# Reshaping a nanobody against a DUF4367 protein

The target was a DUF4367 domain-containing protein from Clostridiaceae, and the sequence used may represent only one domain of it. The site centered on a target strand running from V100 to W104, together with V105 just beyond it, a neighboring surface around W59 and V121, and a charged loop from T48 to I52.

Target sequence: MKKNASILLLIALAFTLLACKKDIPEAAYMDFITQLEEMNFSVNAEVTDKDILQGERRWLTVNETEHITVYLYDSGSSMEKDASNIDEGGTGYHNGNDSVEISWVSYPHFYKTDNIIILYVGEDETMIHALEDILGDQFAGYQG

The binder was a 112-residue nanobody, numbered here sequentially along its chain and not by an antibody scheme.

Starting nanobody: EVQLVESGGGLVQAGGSLRLSCVASGITLGNNILAWYRQPPGNERDWVATIGADWTHYADSVKGRFTVSRDNAKNTLYLQMNSLEPEDTATYYCWDQRNLIWGQGTLVTVSS

Computed backbone of the complex, before any changes:
């Protein structure tokens, strides 16, 4: 009795854990890349390690010279929570226990949509215009 | 086979400068998150600075005096240390977060 009940519980628990496994939605990310390509940007994307923000990170090389980071989250609410940790100027990240002051190599531009945060660190006005057309206004970073 | 090798340590008087190098072999540093740590004599290893693909982050004790940089053509991480103080005396280690690899360390001694 005890052995059979334990085996059934372990099987049910293992099945429950598999059923609760979450995938990160990629539709918004793929749509963003598609919109860049429709504007005649070439995009090379690679998955890379997490850095400052909590989202899964993609490193995009655009037209072989510009770089964009995309952070992917399991939901829009997870994205919005992490986005709220970024200071208006884009140089601070504060999540209650952690406080990070960031020195960017150029001007940071933060955008968000659906379940992704998009970060462009740079000054290329063609890139900034394209990002504004796709994503709307920045929520943090350099406003000049 | 895969290793990080630090160099550039030595004896320097307070107020002086040193540039540390960390050369990678068997791996490409690329846009990896890389860091410098230091271990003062008889103490634990302390974080000094981190460099990502397009950002840097410094410990408060070194901010404004130390600069981390990388040269991907040479597969090398650098730490420029200016305005050195005796409290900067330590063995300095480089760290590659992607590969989970430490260097062997280079000793910096700052005399007063």

Every structure and every effect on binding below came from a model's predictions, and none was measured.

At the start, the nanobody's CDR2 lay along the target strand, with D54 and T56 making backbone hydrogen bonds to target V105 and S103. Between them, W55 nestled against target D51, I52, I102 and W104. Framework K63 formed a salt bridge with target E101, and R98 in CDR3 formed one with target D49. Each design was built on the best one so far, called the reference, and compared with it. All substitutions were in the nanobody.

## 1. N31->L

In CDR1, N31 only grazed target E46, T48 and W59. Replacing it with leucine was predicted to improve binding, and this design became the reference.

The nanobody shifted, and L31 settled against target W59. A tryptophan ring offers a broad nonpolar face, which probably suited leucine better than the polar amide of asparagine.

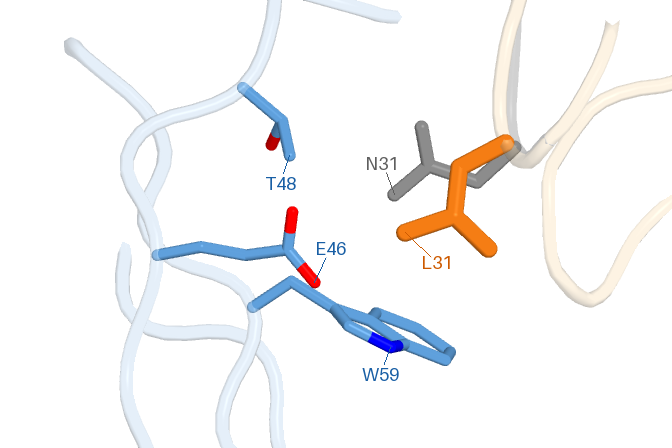
N31->L near target E46, T48 and W59, with the old binder laid onto the new pose, the old side chain in gray, the new one in orange and target residues in blue. Dashes in these pictures mark polar contacts in a single prediction; the text goes by what most predictions agree on, which may be fewer bonds.

## 2. T50->A

Nanobody T50, in CDR2, made only a glancing contact with target S6. Alanine here was expected to hurt badly, and the reference stayed as it was.

The model could no longer place the nanobody with confidence. So faint a contact does not explain so large a loss. Threonine may instead have supported the nanobody's own strand leading into the binding loop.

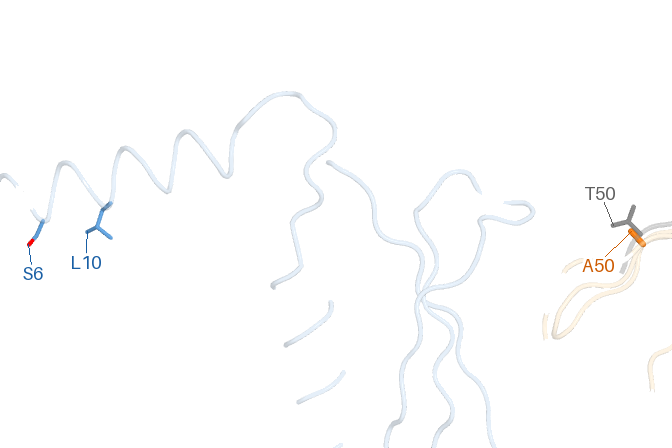
T50->A, shown with target S6 and L10.

## 3. R98->K

R98 in CDR3 rested against target D49 and formed a salt bridge with it. The lysine design was inferior by the score and was dropped.

The pose moved, and K98 hardly reached D49. A positive charge was apparently not enough. Arginine is longer, and its flat guanidinium group can offer a carboxylate paired hydrogen bonds that lysine cannot reproduce.

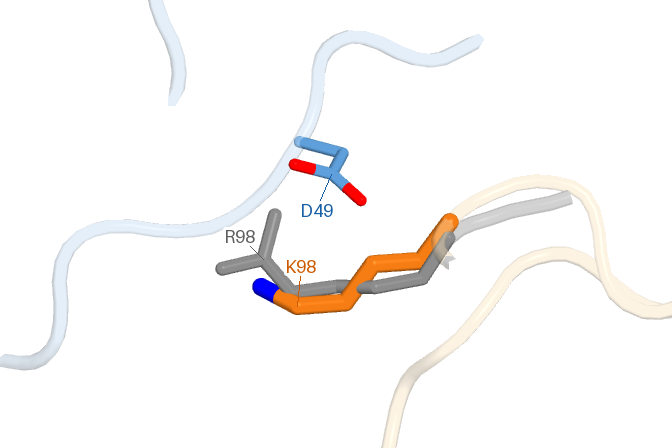
R98->K, shown with target D49.

## 4. Q97->W

The neighboring CDR3 residue, Q97, just brushed target K50. With tryptophan in its place, the predicted effect was strongly negative, so glutamine stayed.

No reliable binding arrangement emerged. The large, rigid ring may have crowded the target's charged loop or disturbed the short CDR3, but there were no dependable contacts to confirm either idea.

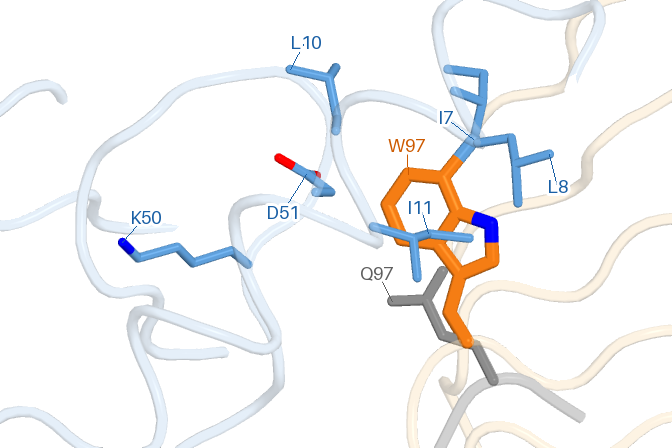
Q97->W, shown with target I7, L8, L10, I11, K50 and D51.

## 5. H57->F

Nanobody H57, in CDR2, leaned on target V100 and hydrogen-bonded to the backbone of target E101. Phenylalanine left predicted binding about the same and was not adopted.

F57 kept the V100 contact but could not make the hydrogen bond. As the pose adjusted, Q97 picked up target I11, while R98 lost some of its close fit against target D49. Either these changes offset one another or the histidine's hydrogen bond had been worth little.

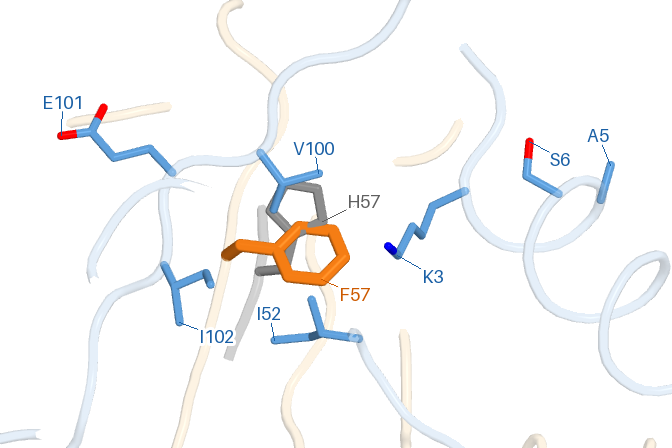
H57->F, shown with nearby target residues including I52, V100, E101 and I102.

## 6. T50->H + A53->W + D54->W

All of these positions lay in CDR2. T50 skimmed target S6, A53 touched target W59, and D54 sat against target W59, W104 and V121 while bonding to the V105 backbone. The combination was predicted to impair binding severely and was discarded.

The model found no convincing complex. Adjacent tryptophans may have been too much for a loop already close to the target. However, T50 had proved sensitive when changed alone, so the blame could not be assigned to any one substitution.

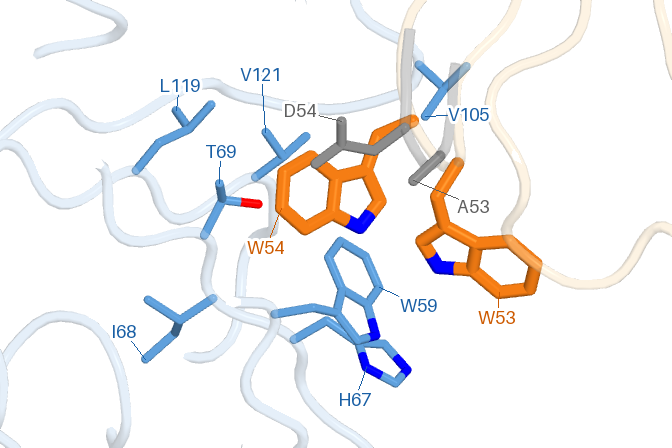
A53->W and D54->W, shown with target residues including W59, H67, V105 and V121.

## 7. L31->I + I33->V + D54->S

In CDR1, L31 contacted target W59 and I33 contacted target D51. D54 held its place among target W59, W104, V105 and V121. This set was expected to hurt, and the reference was unchanged.

In a shifted pose, I31 touched target T48 as well as W59, and V33 still met D51. S54 kept the backbone bond to V105 and the contact with V121, but lost W59 and W104. CDR3 gained hydrogen bonds to target V47, D49 and K50, yet these did not rescue the design. Serine may have left too much of the aromatic surface uncovered, although the CDR1 changes could also have contributed.

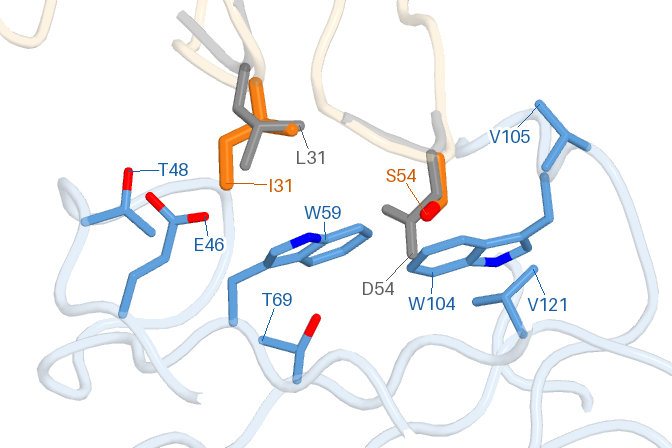
L31->I and D54->S, shown with target residues including T48, W59, W104, V105 and V121.

## 8. I33->V + D54->V + R98->P

Here I33 began against target D51, D54 against the target patch of W59, W104, V105 and V121, and R98 in its salt bridge with target D49. Together, the substitutions had a negative predicted effect and were not kept.

The pose shifted, but V33 retained D51. V54 preserved the aspartate's contacts and fitted more closely against V105. P98 still touched D49, though it had no charge to pair with it. The missing salt bridge was a plausible cause, in line with the lysine result, and it may have hidden any benefit from V54.

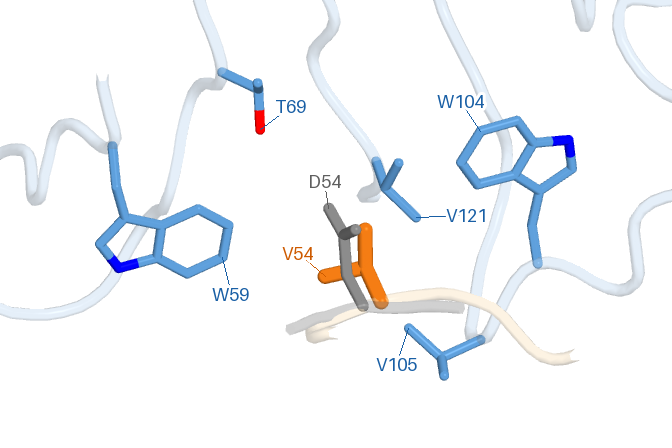
D54->V, shown with target W59, T69, W104, V105 and V121.

## 9. H57->T

Nanobody H57 still lay on target V100 and bonded to the backbone of target E101. The threonine design was far superior by the score and became the new reference.

T57 kept V100 and gave up the hydrogen bond, much as phenylalanine had, so the contacts alone did not explain the gain. One possibility is shape. Threonine is compact and branched at its beta carbon, which favors the extended backbone needed to lie alongside a target strand.

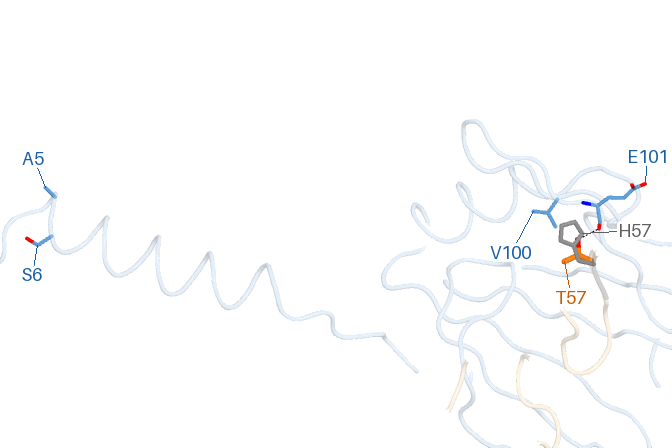
H57->T, shown with target A5, S6, V100 and E101.

## 10. N32->L + A53->V + D54->Q

N32 in CDR1 had no stable contact with the target. A53 touched target W59, and D54 met target W59, W104 and V121 and bonded to the V105 backbone. This combination was expected to help, and all its substitutions passed into the reference.

L32 remained away from the target, while V53 stayed on W59. Q54 kept the backbone bond and lay against W59, V105 and V121, no longer engaging W104. Elsewhere, L31 gained target E46, and W55 lost a hydrogen bond to target D51.

Valine may have covered W59 better than alanine, and a neutral glutamine should be easier to bury on a nonpolar patch than a charged aspartate. Neither was tested alone, so the credit belonged to the group.

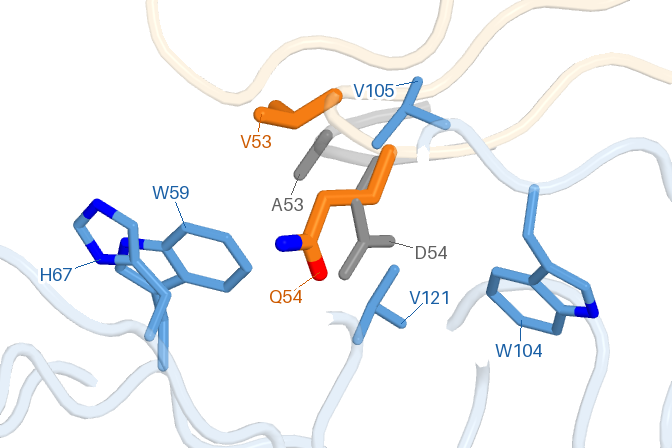
A53->V and D54->Q, shown with target W59, H67, W104, V105 and V121.

## 11. T57->I

In the current reference, nanobody T57 touched both target V100 and I102. The predicted effect of isoleucine was roughly neutral, and threonine was retained.

I57 made the same contacts, suggesting that the threonine hydroxyl was dispensable. Both residues are beta-branched, unlike histidine and phenylalanine, which supported the idea that shape mattered more than polarity here.

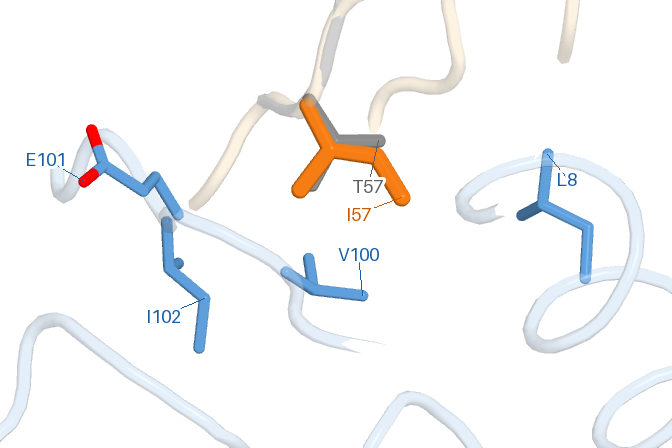
T57->I near target L8, V100, E101 and I102, with the old binder laid onto the new pose.

## 12. R98->F

R98 continued to lie against target D49 and pair with its charge. Phenylalanine was predicted to impair binding sharply and was rejected.

F98 still touched D49, but the salt bridge was gone, and L31 lost target E46. Placing a nonpolar ring against a carboxylate probably shielded the charge from water without giving it a partner.

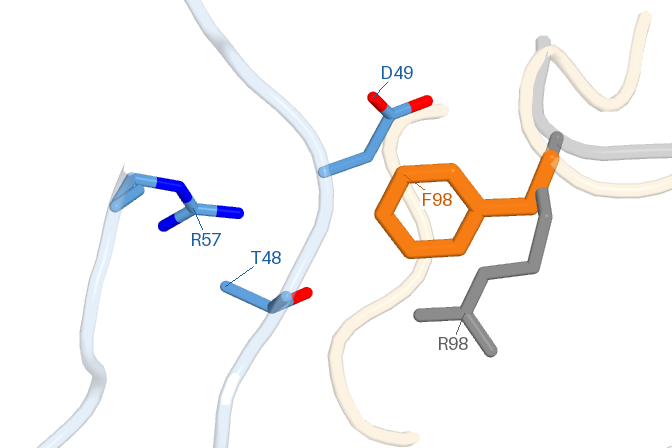
R98->F, shown with target T48, D49 and R57.

## 13. T56->P + Q97->F + R98->D

T56 made a backbone hydrogen bond with target S103, Q97 lightly touched target K50, and R98 paired with target D49. The resulting design was far inferior by the score, leaving the reference in place.

Its position on the target was too uncertain to interpret, and each substitution was suspect. Proline lacks the backbone NH used in strand pairing, phenylalanine put another ring where tryptophan had fared poorly, and aspartate brought a like charge toward D49.

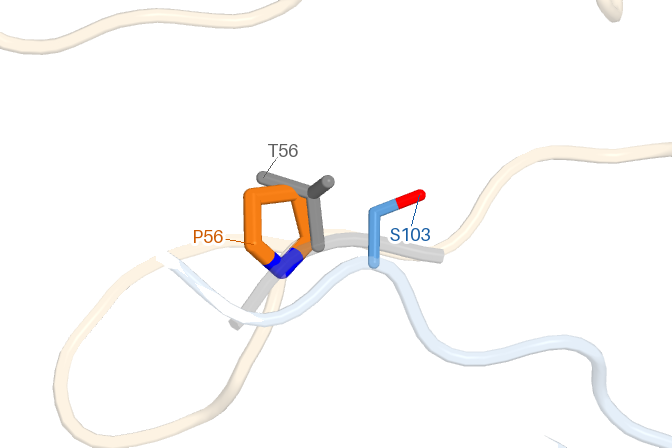
T56->P near target S103, with the variant laid onto the earlier design's pose.

## 14. I33->T + T56->S + R98->S

I33 rested on target D51, T56 bonded to the backbone of target S103, and R98 held target D49. These smaller replacements were together expected to hurt and were not carried forward.

The pose shifted, leaving T33 only faintly in touch with target K50 and D51. S56 preserved the backbone bond, and S98 traded the salt bridge for a hydrogen bond to D49. W55 regained its hydrogen bond to D51, while L31 lost target E46. A looser hold on the target's charged loop was a likely reason, though the individual effects could not be separated.

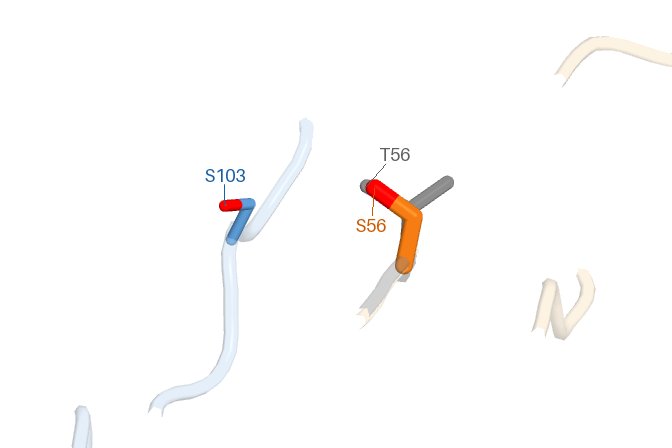
T56->S near target S103, with the old binder laid onto the new pose.

## 15. L31->M + W55->L + T56->K

L31 contacted target E46 and W59, W55 spanned target D51, I52, I102 and W104, and T56 paired with target S103. The predicted effect of replacing them was heavily negative, and the reference stood.

The model did not settle on a trustworthy pose. Leucine could hardly have covered the surface that tryptophan did, making W55->L a natural suspect, but the accompanying substitutions prevented a firm conclusion.

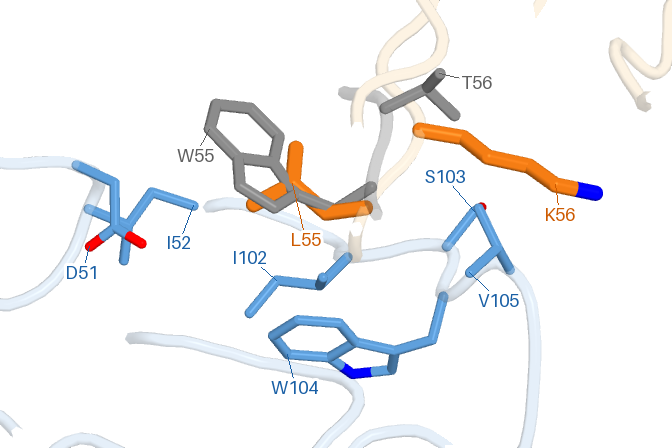
W55->L and T56->K, shown with target D51, I52, I102, S103, W104 and V105.

## What this target wants

The best overall was design 10, carrying N31->L + N32->L + A53->V + D54->Q + H57->T. Its interface was modelled with confidence, and its predicted binding was far better than that of the starting nanobody.

Final nanobody: EVQLVESGGGLVQAGGSLRLSCVASGITLGLLILAWYRQPPGNERDWVATIGVQWTTYADSVKGRFTVSRDNAKNTLYLQMNSLEPEDTATYYCWDQRNLIWGQGTLVTVSS

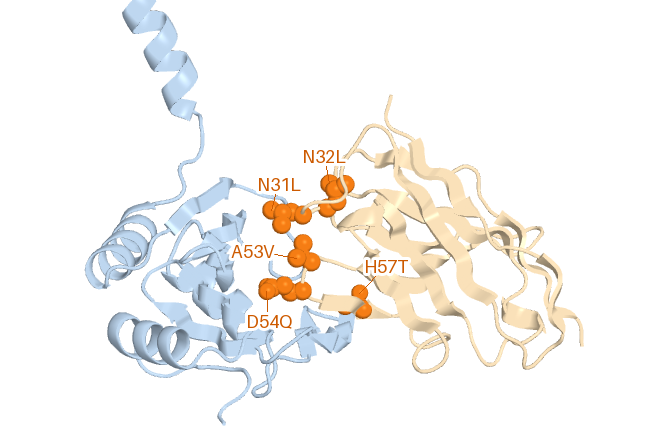
The whole final complex, with the target in pale blue, the binder in pale orange and side chains that differ from the start as orange spheres.

The predictions favored a CDR2 lying along the target strand, with nanobody positions 54 and 56 making backbone bonds to target V105 and S103. W55 bridged that strand and the charged loop, and every well-defined complex had it. At position 57, a beta-branched threonine or isoleucine suited target V100 and I102, with threonine giving the largest single predicted gain.

Around target W59, the predictions favored moderate, uncharged side chains: leucine at 31 and, as part of a group, valine at 53 and glutamine at 54. At the acidic edges, they favored arginine at 98 against target D49, where even lysine fell short. Nanobody I33 on target D51 and K63 on target E101 completed the interface, although neither was tested alone.

The changes to avoid, by these predictions, were replacing R98, replacing T50 despite its slight contact, and putting an aromatic ring at 97. With less certainty, because they came only in combinations, the same went for tryptophans at 53 and 54, a smaller residue at 55, and proline at 56.